# Nanobody substitutions against C-X-C motif chemokine 2

The starting design is a 124-residue nanobody that lies across a strand and a helix of its target, C-X-C motif chemokine 2.

Target: MARATLSAAPSNPRLLRVALLLLLLVAASRRAAGAPLATELRCQCLQTLQGIHLKNIQSVKVKSPGPHCAQTEVIATLKNGQKACLNPASPMVKKIIEKMLKNGKSN

Starting design: QVQLVESGGGSVQAGGSLRLSCAASGSISSFRLLAWFRQAPGKGREGVAVIFNSPFYSDAVKGRFTISQDNAKNTLYLQMNSLKPEDTAMYYCAAIASDTEFYVDDLESSMDYWGQGTQVTVSS

Structure prediction before any mutation:
């Protein structure tokens, strides 16, 4: 019967099982939902673009904060099909809403 | 599912006031955008006012109309002051669900839900 302090040999099956369990716990915590270390948020917008002309914007999608991203994201689709992220706090979003109201009575 | 029902329309003389209400069957706090539209006879339907984090107004009504919501009563409002004959129209409540895409050139087609409308008539 070996004691833990005197028999720290690598072939101790209890230490091997504990080490395996610790490795599984580390791996599980890396995949756990809501864990800030392993599955932390992946926002779609890593940066926002400037200099986008309002006339080149076809549509805008506003994504609420959620499990993937703690920030509001504003994603424009340009008329050429490209996507661009807008700063939610910028006056561009306000200008888009104002333009939509001005153009809402087009024939 | 979600139903929007307008009320408060009627006839007034120019310079008068009306308050429109829009009752929702679901929670209005869950919508991304709430709006009032209007359609005058023989005209297309046009945006009047929008709540998207804050209120926005068309140039035709800015300073005269006020859009607001009362989440406890599940109701969207349009306070209309200093009414003019050109404000005569059928007024519609509309909403966009969360994460819906907005088309800049066509706000009307971006709406997910519509009310049936309430008539406002302003006589000179």
């Amino acid at each position: 019967m070996a004691r833990a302090t005197l028999s720290a040999a690598p072939s101790n099956p209890r230490l091997l099982r504990v080490a395996l369990l610790l490795l599984l716990l580390v791996a599980a915590s890396r995949r756990a939902a809501g864990a800030p270390l392993a599955t932390e948020l992946r926002c779609q917008c890593l940066q926002t673009l400037q200099g986008i002309h309002l006339k080149n914007i076809q549509s805008v999608k506003v994504k609420s904060p959620g499990p993937h991203c703690a920030q509001t994201e504003v994603i424009a689709t340009l008329k050429n099909g490209q996507k661009a992220c807008l700063n939610p706090a910028s006056p561009m979003v306000k200008k888009i809403i104002e333009k939509m109201l001005k153009n809402g009575k087009s024939n | 599912q979600v139903q929007l029902v307008e009320s408060g329309g009627g006839s007034v003389q120019a310079g008068g006031s009306l308050r429109l209400s829009c009752a929702a069957s679901g929670s209005i706090s869950s919508f991304r955008l709430l709006a009032w539209f209007r359609q005058a006879p023989g005209k297309g339907r046009e945006g009047v006012a929008v709540i998207f984090n804050s209120p926005f107004y068309s140039d035709a009504v800015k300073g005269r109309f006020t859009i607001s919501q009362d989440n406890a009563k599940n109701t969207l409002y349009l306070q209309m002051n200093s009414l003019k004959p050109e404000d005569t129209a059928m007024y519609y409540c509309a909403a966009i669900a969360s994460d819906t895409e907005f088309y800049v050139d066509d706000l009307e087609s971006s709406m997910d839900y519509w009310g049936q409308g309430t008539q406002v008539t302003v006589s000179s």

Numbering is sequential along each chain, without an antibody scheme. In CDR3, Phe102 and Val104 pair backbones with target Val60 and Gln58, while Asp105 forms salt bridges with target Lys79 and Lys99. In CDR2, Val50, Phe52 and Phe56 cover the helix around target Ile97. Arg32 of CDR1 reaches target Val62 and Ser64.

All structures and outcomes here are computed, and none is confirmed by experiment. Each mutant is built on and compared with the incumbent, the best design so far, and its substitutions are dropped unless it takes over.

## 1. Val104Arg

For the Val104Arg mutant, we'd expect binding to be far weaker than the incumbent's. Val104 in CDR3 pairs with the backbone of target Gln58 and packs against Lys99 and Met100. With arginine, no reliable pose emerges. A long, positive side chain probably suits neither this partly hydrophobic site nor the neighbouring lysine.

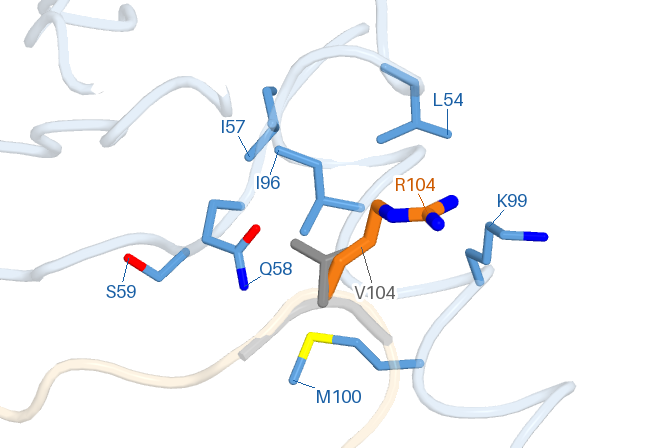
Val104Arg near target Gln58, Lys99 and Met100, with the old side chain gray, the new one orange and target residues blue. Throughout, dashed lines are the polar contacts of just the one model drawn; some don't hold up in repeat predictions, and the text doesn't count them.

## 2. Tyr57Ser and Asp59Glu

There is reason to expect that Tyr57Ser with Asp59Glu, both in CDR2, makes binding neither stronger nor weaker. Position 57 only grazes target Leu101 either way. Glu59 keeps the negative charge but loses the salt bridge to target Lys102, which therefore looks dispensable.

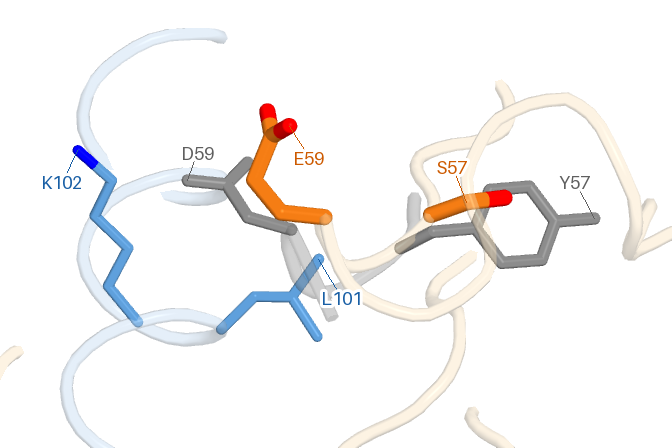
Tyr57Ser and Asp59Glu with target Leu101 and Lys102.

## 3. Tyr57Phe

For the Tyr57Phe mutant, the interface is predicted to bind no differently. The ring still just brushes target Leu101, and the missing hydroxyl apparently matters little at this edge.

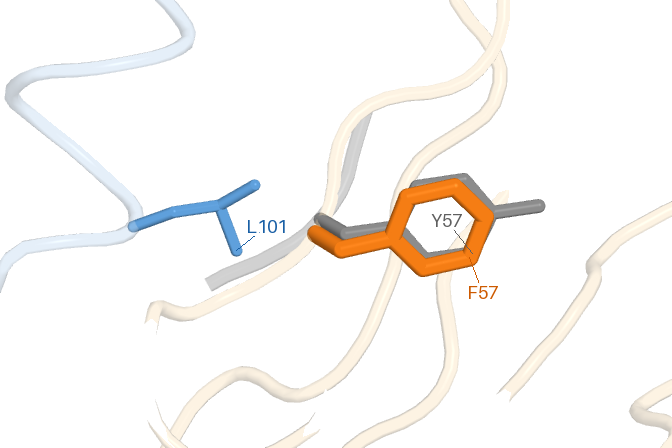
Tyr57Phe beside target Leu101.

## 4. Tyr103Lys

With Tyr103Lys, we'd expect binding on par with the incumbent's. The CDR3 tyrosine rests on target Ser59, whereas lysine only skims Gln58, Ser59 and Met100. The aromatic packing seems to contribute little.

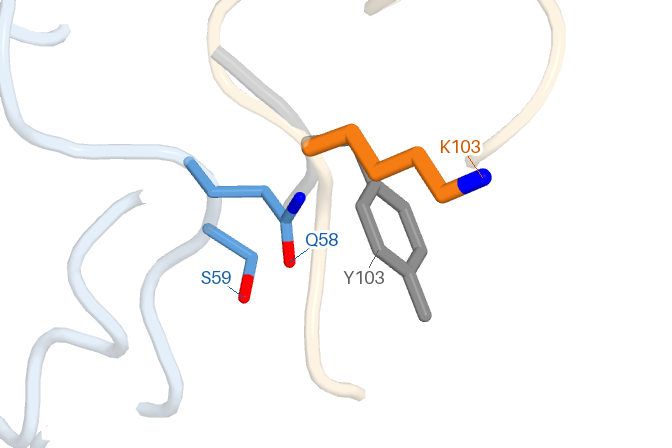
Tyr103Lys near target Gln58 and Ser59.

## 5. Phe52Tyr

Phe52Tyr is expected to make binding stronger, and this mutant becomes the incumbent. The CDR2 ring stays on target Val93 and Ile97 but leaves Val62, and binder Phe102 comes off target Met100. Tyrosine adds a hydroxyl while keeping a hydrophobic face, though these contacts do not explain the gain.

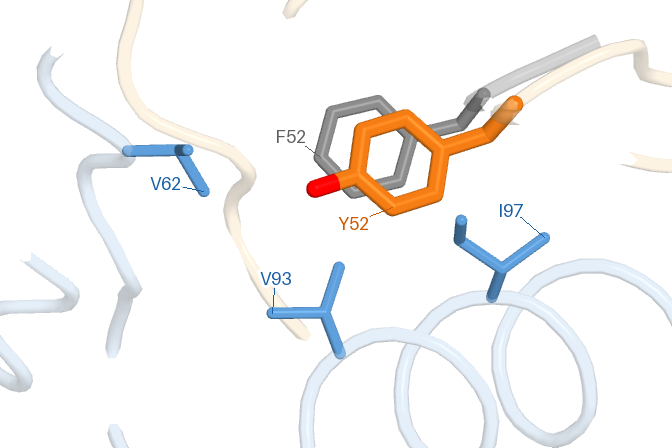
Phe52Tyr among target Val62, Val93 and Ile97.

## 6. Arg32Val

For the Arg32Val mutant, the modelled interface binds about as well as before. Valine keeps the packing on target Val62 but gives up arginine's hydrogen bonds to Val62 and Ser64. Binder Asp99 and Ser98 now bond to the backbones of those two residues, which may compensate.

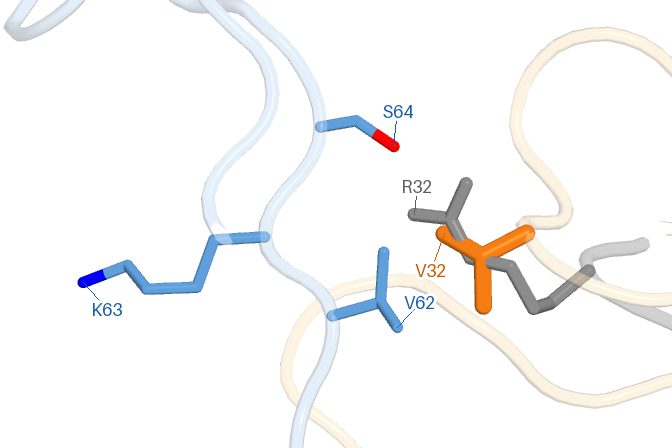
Arg32Val beside target Val62, Lys63 and Ser64.

## 7. Ile28Leu and Phe102Leu

For Ile28Leu with Phe102Leu, we'd expect binding to match the incumbent's. Position 28 in CDR1 makes no lasting contact in either form. Leu102 retains the backbone bond to target Val60 and packs on Met100 instead of Val93, apparently an even exchange of hydrophobic partners.

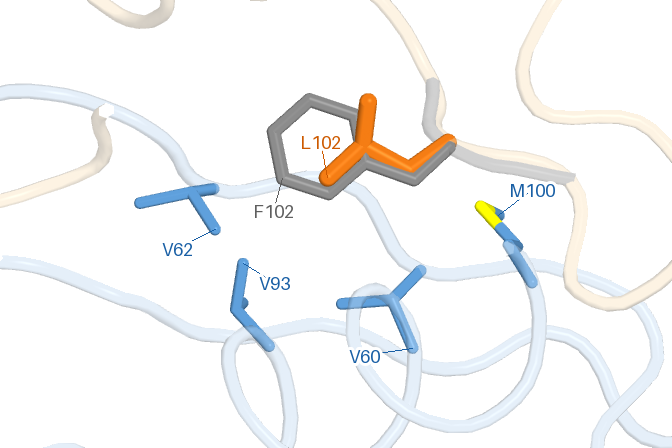
Phe102Leu among target Val60, Val62, Val93 and Met100.

## 8. Tyr103Asn and Asp106Asn

There is reason to expect that Tyr103Asn with Asp106Asn strengthens binding, and both CDR3 substitutions enter the incumbent. Asn103 replaces packing on target Ser59 with glancing contacts, and Asn106 loses aspartate's slight touch on target Met100. The contacts offer no explanation, and neither substitution can be credited separately.

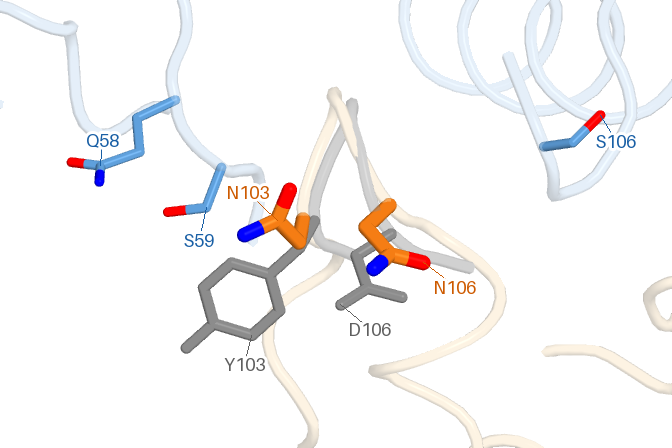
Tyr103Asn and Asp106Asn with target Gln58, Ser59 and Ser106.

## 9. Asp99Gly and Phe102Ile

For the Asp99Gly, Phe102Ile mutant, the interface is predicted to bind worse. Asp99 in CDR3 hardly meets target Lys61, while glycine pairs with the Val62 backbone. Ile102 packs on target Val60 and Met100 in place of Val93. Binder Arg32 loses its bond to Val62, and binder Phe37 and Glu101 lose packing, which may outweigh the gains.

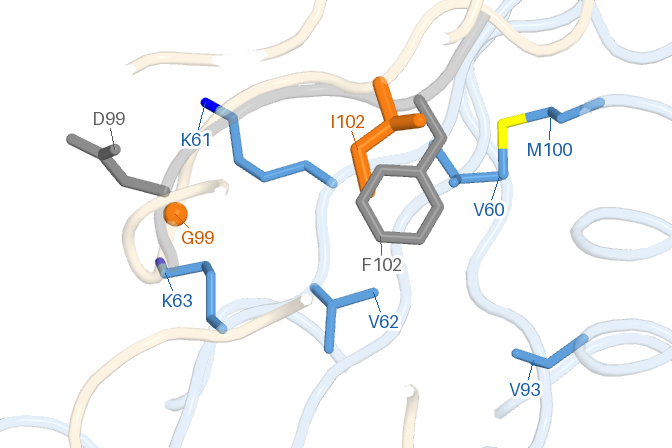
Phe102Ile and Asp99Gly with target Val60 to Lys63, Val93 and Met100.

## 10. Arg32Val, Phe102Ile and Glu108Ala

With Arg32Val, Phe102Ile and Glu108Ala, we'd expect binding to be far stronger than the incumbent's, and all three are carried forward. Val32 keeps only the packing on target Val62, and Ile102 again trades Val93 for Val60 and Met100. Ala108 in CDR3 grazes target Gly104 and Ser106, where glutamate grazed Met100.

The pose shifts. Framework Arg45 pairs backbones with target Ser106, and binder Tyr52 gains packing on target Val62 and a hydrogen bond to the Pro88 backbone, while binder Leu33, Phe37 and Val50 lose helix contacts. Three smaller side chains may let the nanobody settle differently. Arg32Val alone was neutral earlier, and the other two are not isolated.

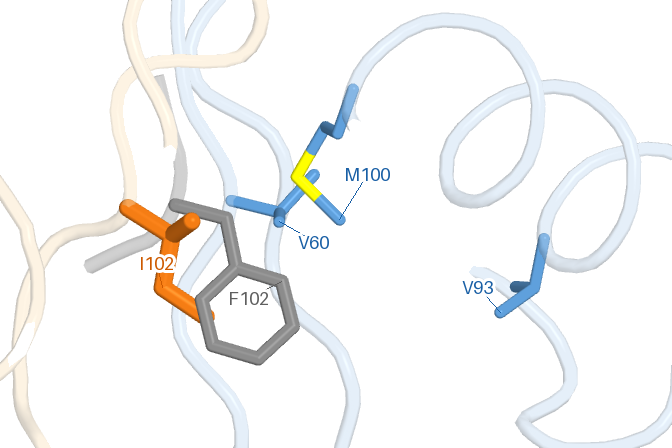
Phe102Ile among target Val60, Val93 and Met100.

## 11. Asn53Lys and Thr100Val

Asn53Lys with Thr100Val is expected to make binding far weaker. In CDR2, Asn53 lightly touches target Pro88 and Ala89, and lysine holds no contact. In CDR3, position 100 skims target Val60 to Val62 either way. The damage may be indirect: binder Tyr52 loses its bond to Pro88, and binder Asp99 loses the salt bridge it makes to target Lys63 in the incumbent.

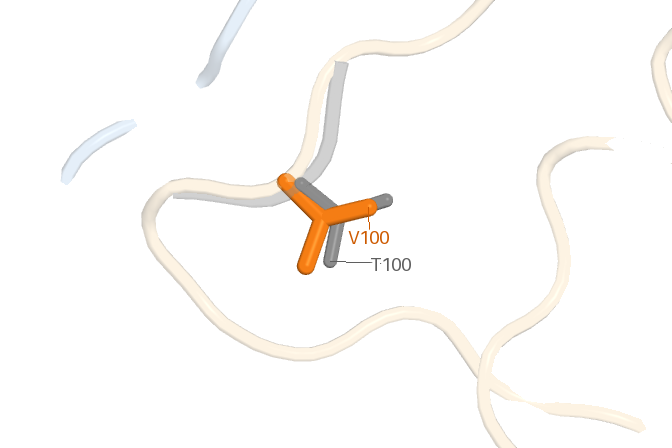
Thr100Val, with no target residue close enough to be drawn.

## 12. Ser98Val and Ile102Leu

For the Ser98Val, Ile102Leu mutant, the predicted interface binds far worse. Valine has no hydroxyl to replace Ser98's hydrogen bond to the target Ser64 backbone. Leu102 keeps its backbone bond to target Val60 but no longer packs on it, and the Asp99 salt bridge goes too. Leucine was tolerated in the earlier pose, so the lost serine is a plausible, unproven cause.

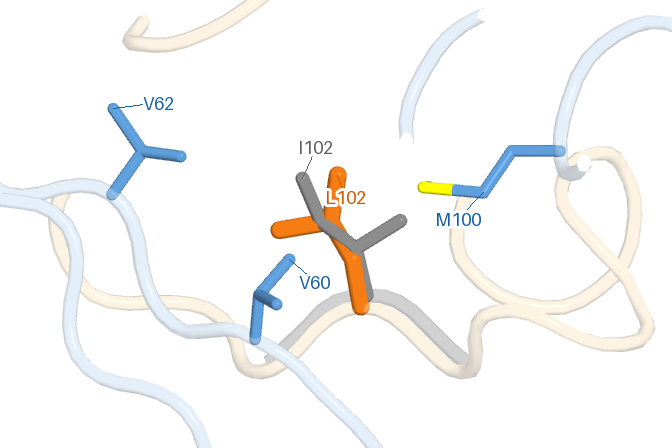
Ile102Leu near target Val60, Val62 and Met100.

## 13. Asp59Leu and Ser98Met

For Asp59Leu with Ser98Met, we'd expect binding to be weaker than the incumbent's. Leu59 drops a marginal contact with target Lys102. Met98 trades serine's hydrogen bond for packing on target Val62 and Ser64. Binder Asp99 turns from target Lys63 to Ser64, and binder Tyr52 loses Val62 and Pro88. The larger side chain at 98 may disturb its neighbours.

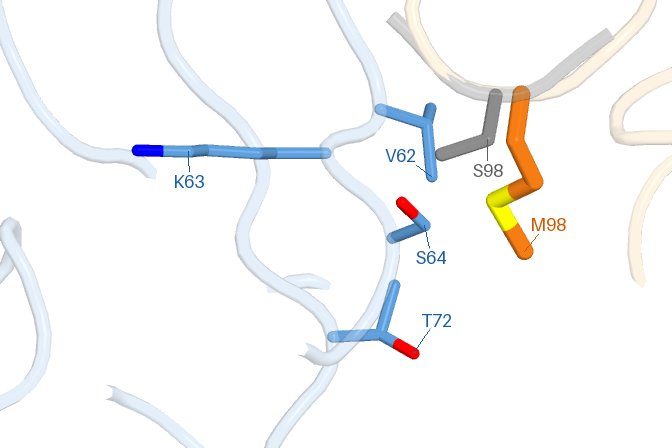
Ser98Met with target Val62, Lys63, Ser64 and Thr72.

## 14. Ser30Thr, Tyr52Leu and Asp99Ser

There is reason to expect that Ser30Thr, Tyr52Leu and Asp99Ser together weaken binding. Thr30 in CDR1 loses a faint contact with target Ser64. Leu52 holds target Val62 and Ile97 but misses Val93, and has no hydroxyl for Pro88. Ser99 keeps the backbone pairing and touches target Lys61, without the Lys63 salt bridge. Given tyrosine's earlier benefit, its removal is a likely contributor.

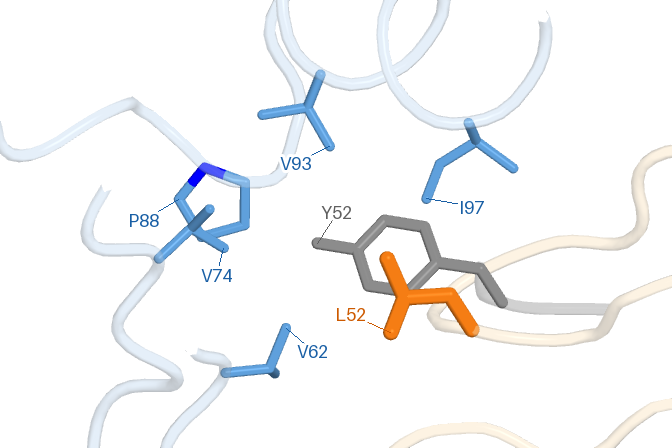
Tyr52Leu among target Val62, Val74, Pro88, Val93 and Ile97.

## 15. Asp99Gly

For the Asp99Gly mutant, the computed interface binds no differently. Glycine keeps the backbone bond to target Val62 and forfeits the Lys63 salt bridge, while binder Val50 and Tyr52 gain packing. The bridge thus seems replaceable, and its loss alone is a poor explanation for other mutants' declines.

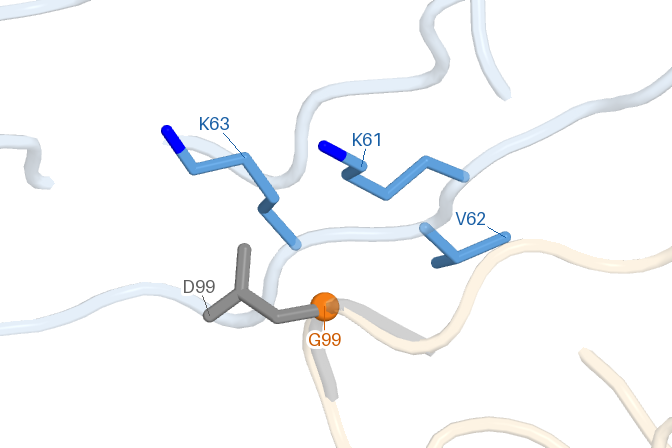
Asp99Gly beside target Lys61, Val62 and Lys63.

## 16. Phe56Leu and Ile102Tyr

With Phe56Leu and Ile102Tyr, we'd expect binding to fall far below the incumbent's. Leu56 meets the same target residues as phenylalanine: Lys94, Ile97 and Glu98. Tyr102 adds target Val62 to its contacts, but binder Val104 comes off target Ser59 and the Asp99 bridge breaks. A bulky, hydroxyl-bearing ring may fit poorly in this pose, or leucine may cover the helix less well.

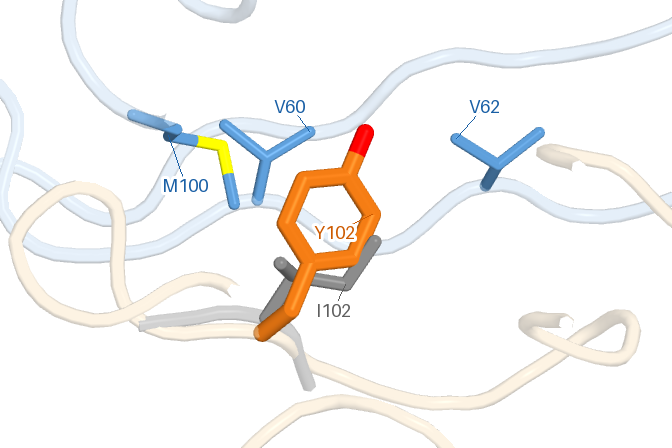
Ile102Tyr against target Val60, Val62 and Met100.

## 17. Asn53Ile, Tyr57Phe and Ile102Phe

Asn53Ile, Tyr57Phe and Ile102Phe together are expected to make binding weaker. Ile53 now packs on target Pro88, and Phe57 still only brushes Leu101. Phe102 also reaches target Val62, while binder Asp105 loses a hydrogen bond to target Asn103 and the Asp99 bridge is lost. Tyr57Phe was neutral earlier, which points toward position 53 or 102.

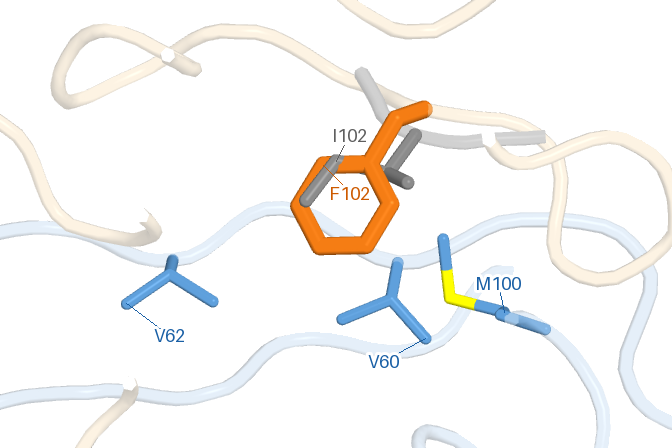
Ile102Phe against target Val60, Val62 and Met100.

## 18. Leu33Met and Val50Tyr

For the Leu33Met, Val50Tyr mutant, the interface is predicted to bind worse. Position 33 in CDR1 stays marginal to target Met100. Tyr50 packs on target Met100 and Leu101, where valine only skimmed the helix, but binder Tyr52 loses its Pro88 bond. The extra bulk may nudge CDR2 out of place.

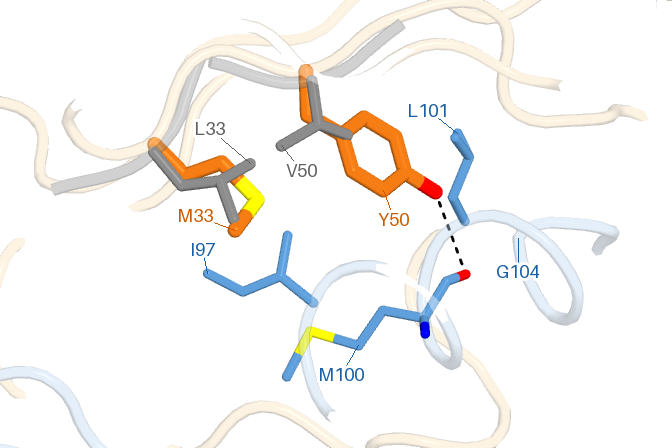
Val50Tyr and Leu33Met with target Ile97, Met100, Leu101 and Gly104.

## What this target wants from a binder

The best design is mutant 10, which carries Arg32Val, Phe52Tyr, Phe102Ile, Tyr103Asn, Asp106Asn and Glu108Ala. Its interface is modelled with confidence, and its predicted binding is far stronger than the starting design's.

Final design: QVQLVESGGGSVQAGGSLRLSCAASGSISSFVLLAWFRQAPGKGREGVAVIYNSPFYSDAVKGRFTISQDNAKNTLYLQMNSLKPEDTAMYYCAAIASDTEINVDNLASSMDYWGQGTQVTVSS

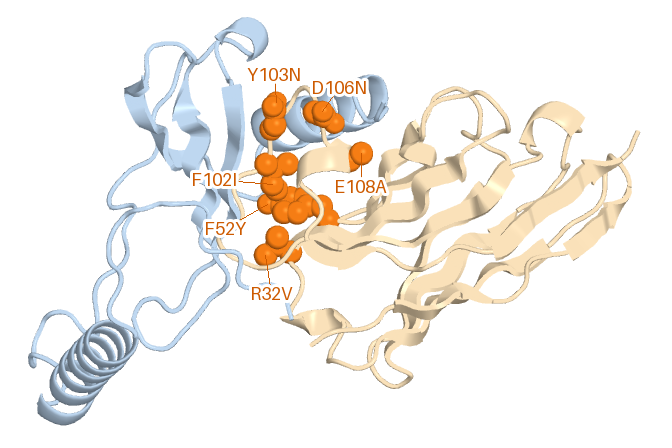
The final complex, with the target pale blue, the binder pale orange and side chains that differ from the start as orange spheres.

The predictions favor a CDR3 that runs along the target strand, with binder positions 99, 102 and 104 pairing backbones with target Val62, Val60 and Gln58. They favor compact hydrophobic side chains there, Ile102 and Val104, which join Leu107 around target Met100, although isoleucine is never tested alone. Binder Val32 is enough to cover target Val62.

In CDR2, they favor tyrosine at 52, with its ring on target Val62, Val93 and Ile97 and a hydrogen bond to Pro88, alongside Phe56 on the helix. Polar support comes from binder Ser98 at target Ser64, Glu101 at Ser59 and Thr77, and Asp105 at Lys99 and Asn103. Position 57 and the salt bridges from 59 and 99 appear more forgiving.

Arginine at 104 is the clearest thing to avoid. On evidence from combined substitutions only, the predictions also disfavor hydrophobic residues at 98, aromatic rings at 102 in the final pose, tyrosine at 50, and replacing Tyr52 or Asn53. Added packing does not reliably improve predicted binding, especially when existing hydrogen bonds are lost with it.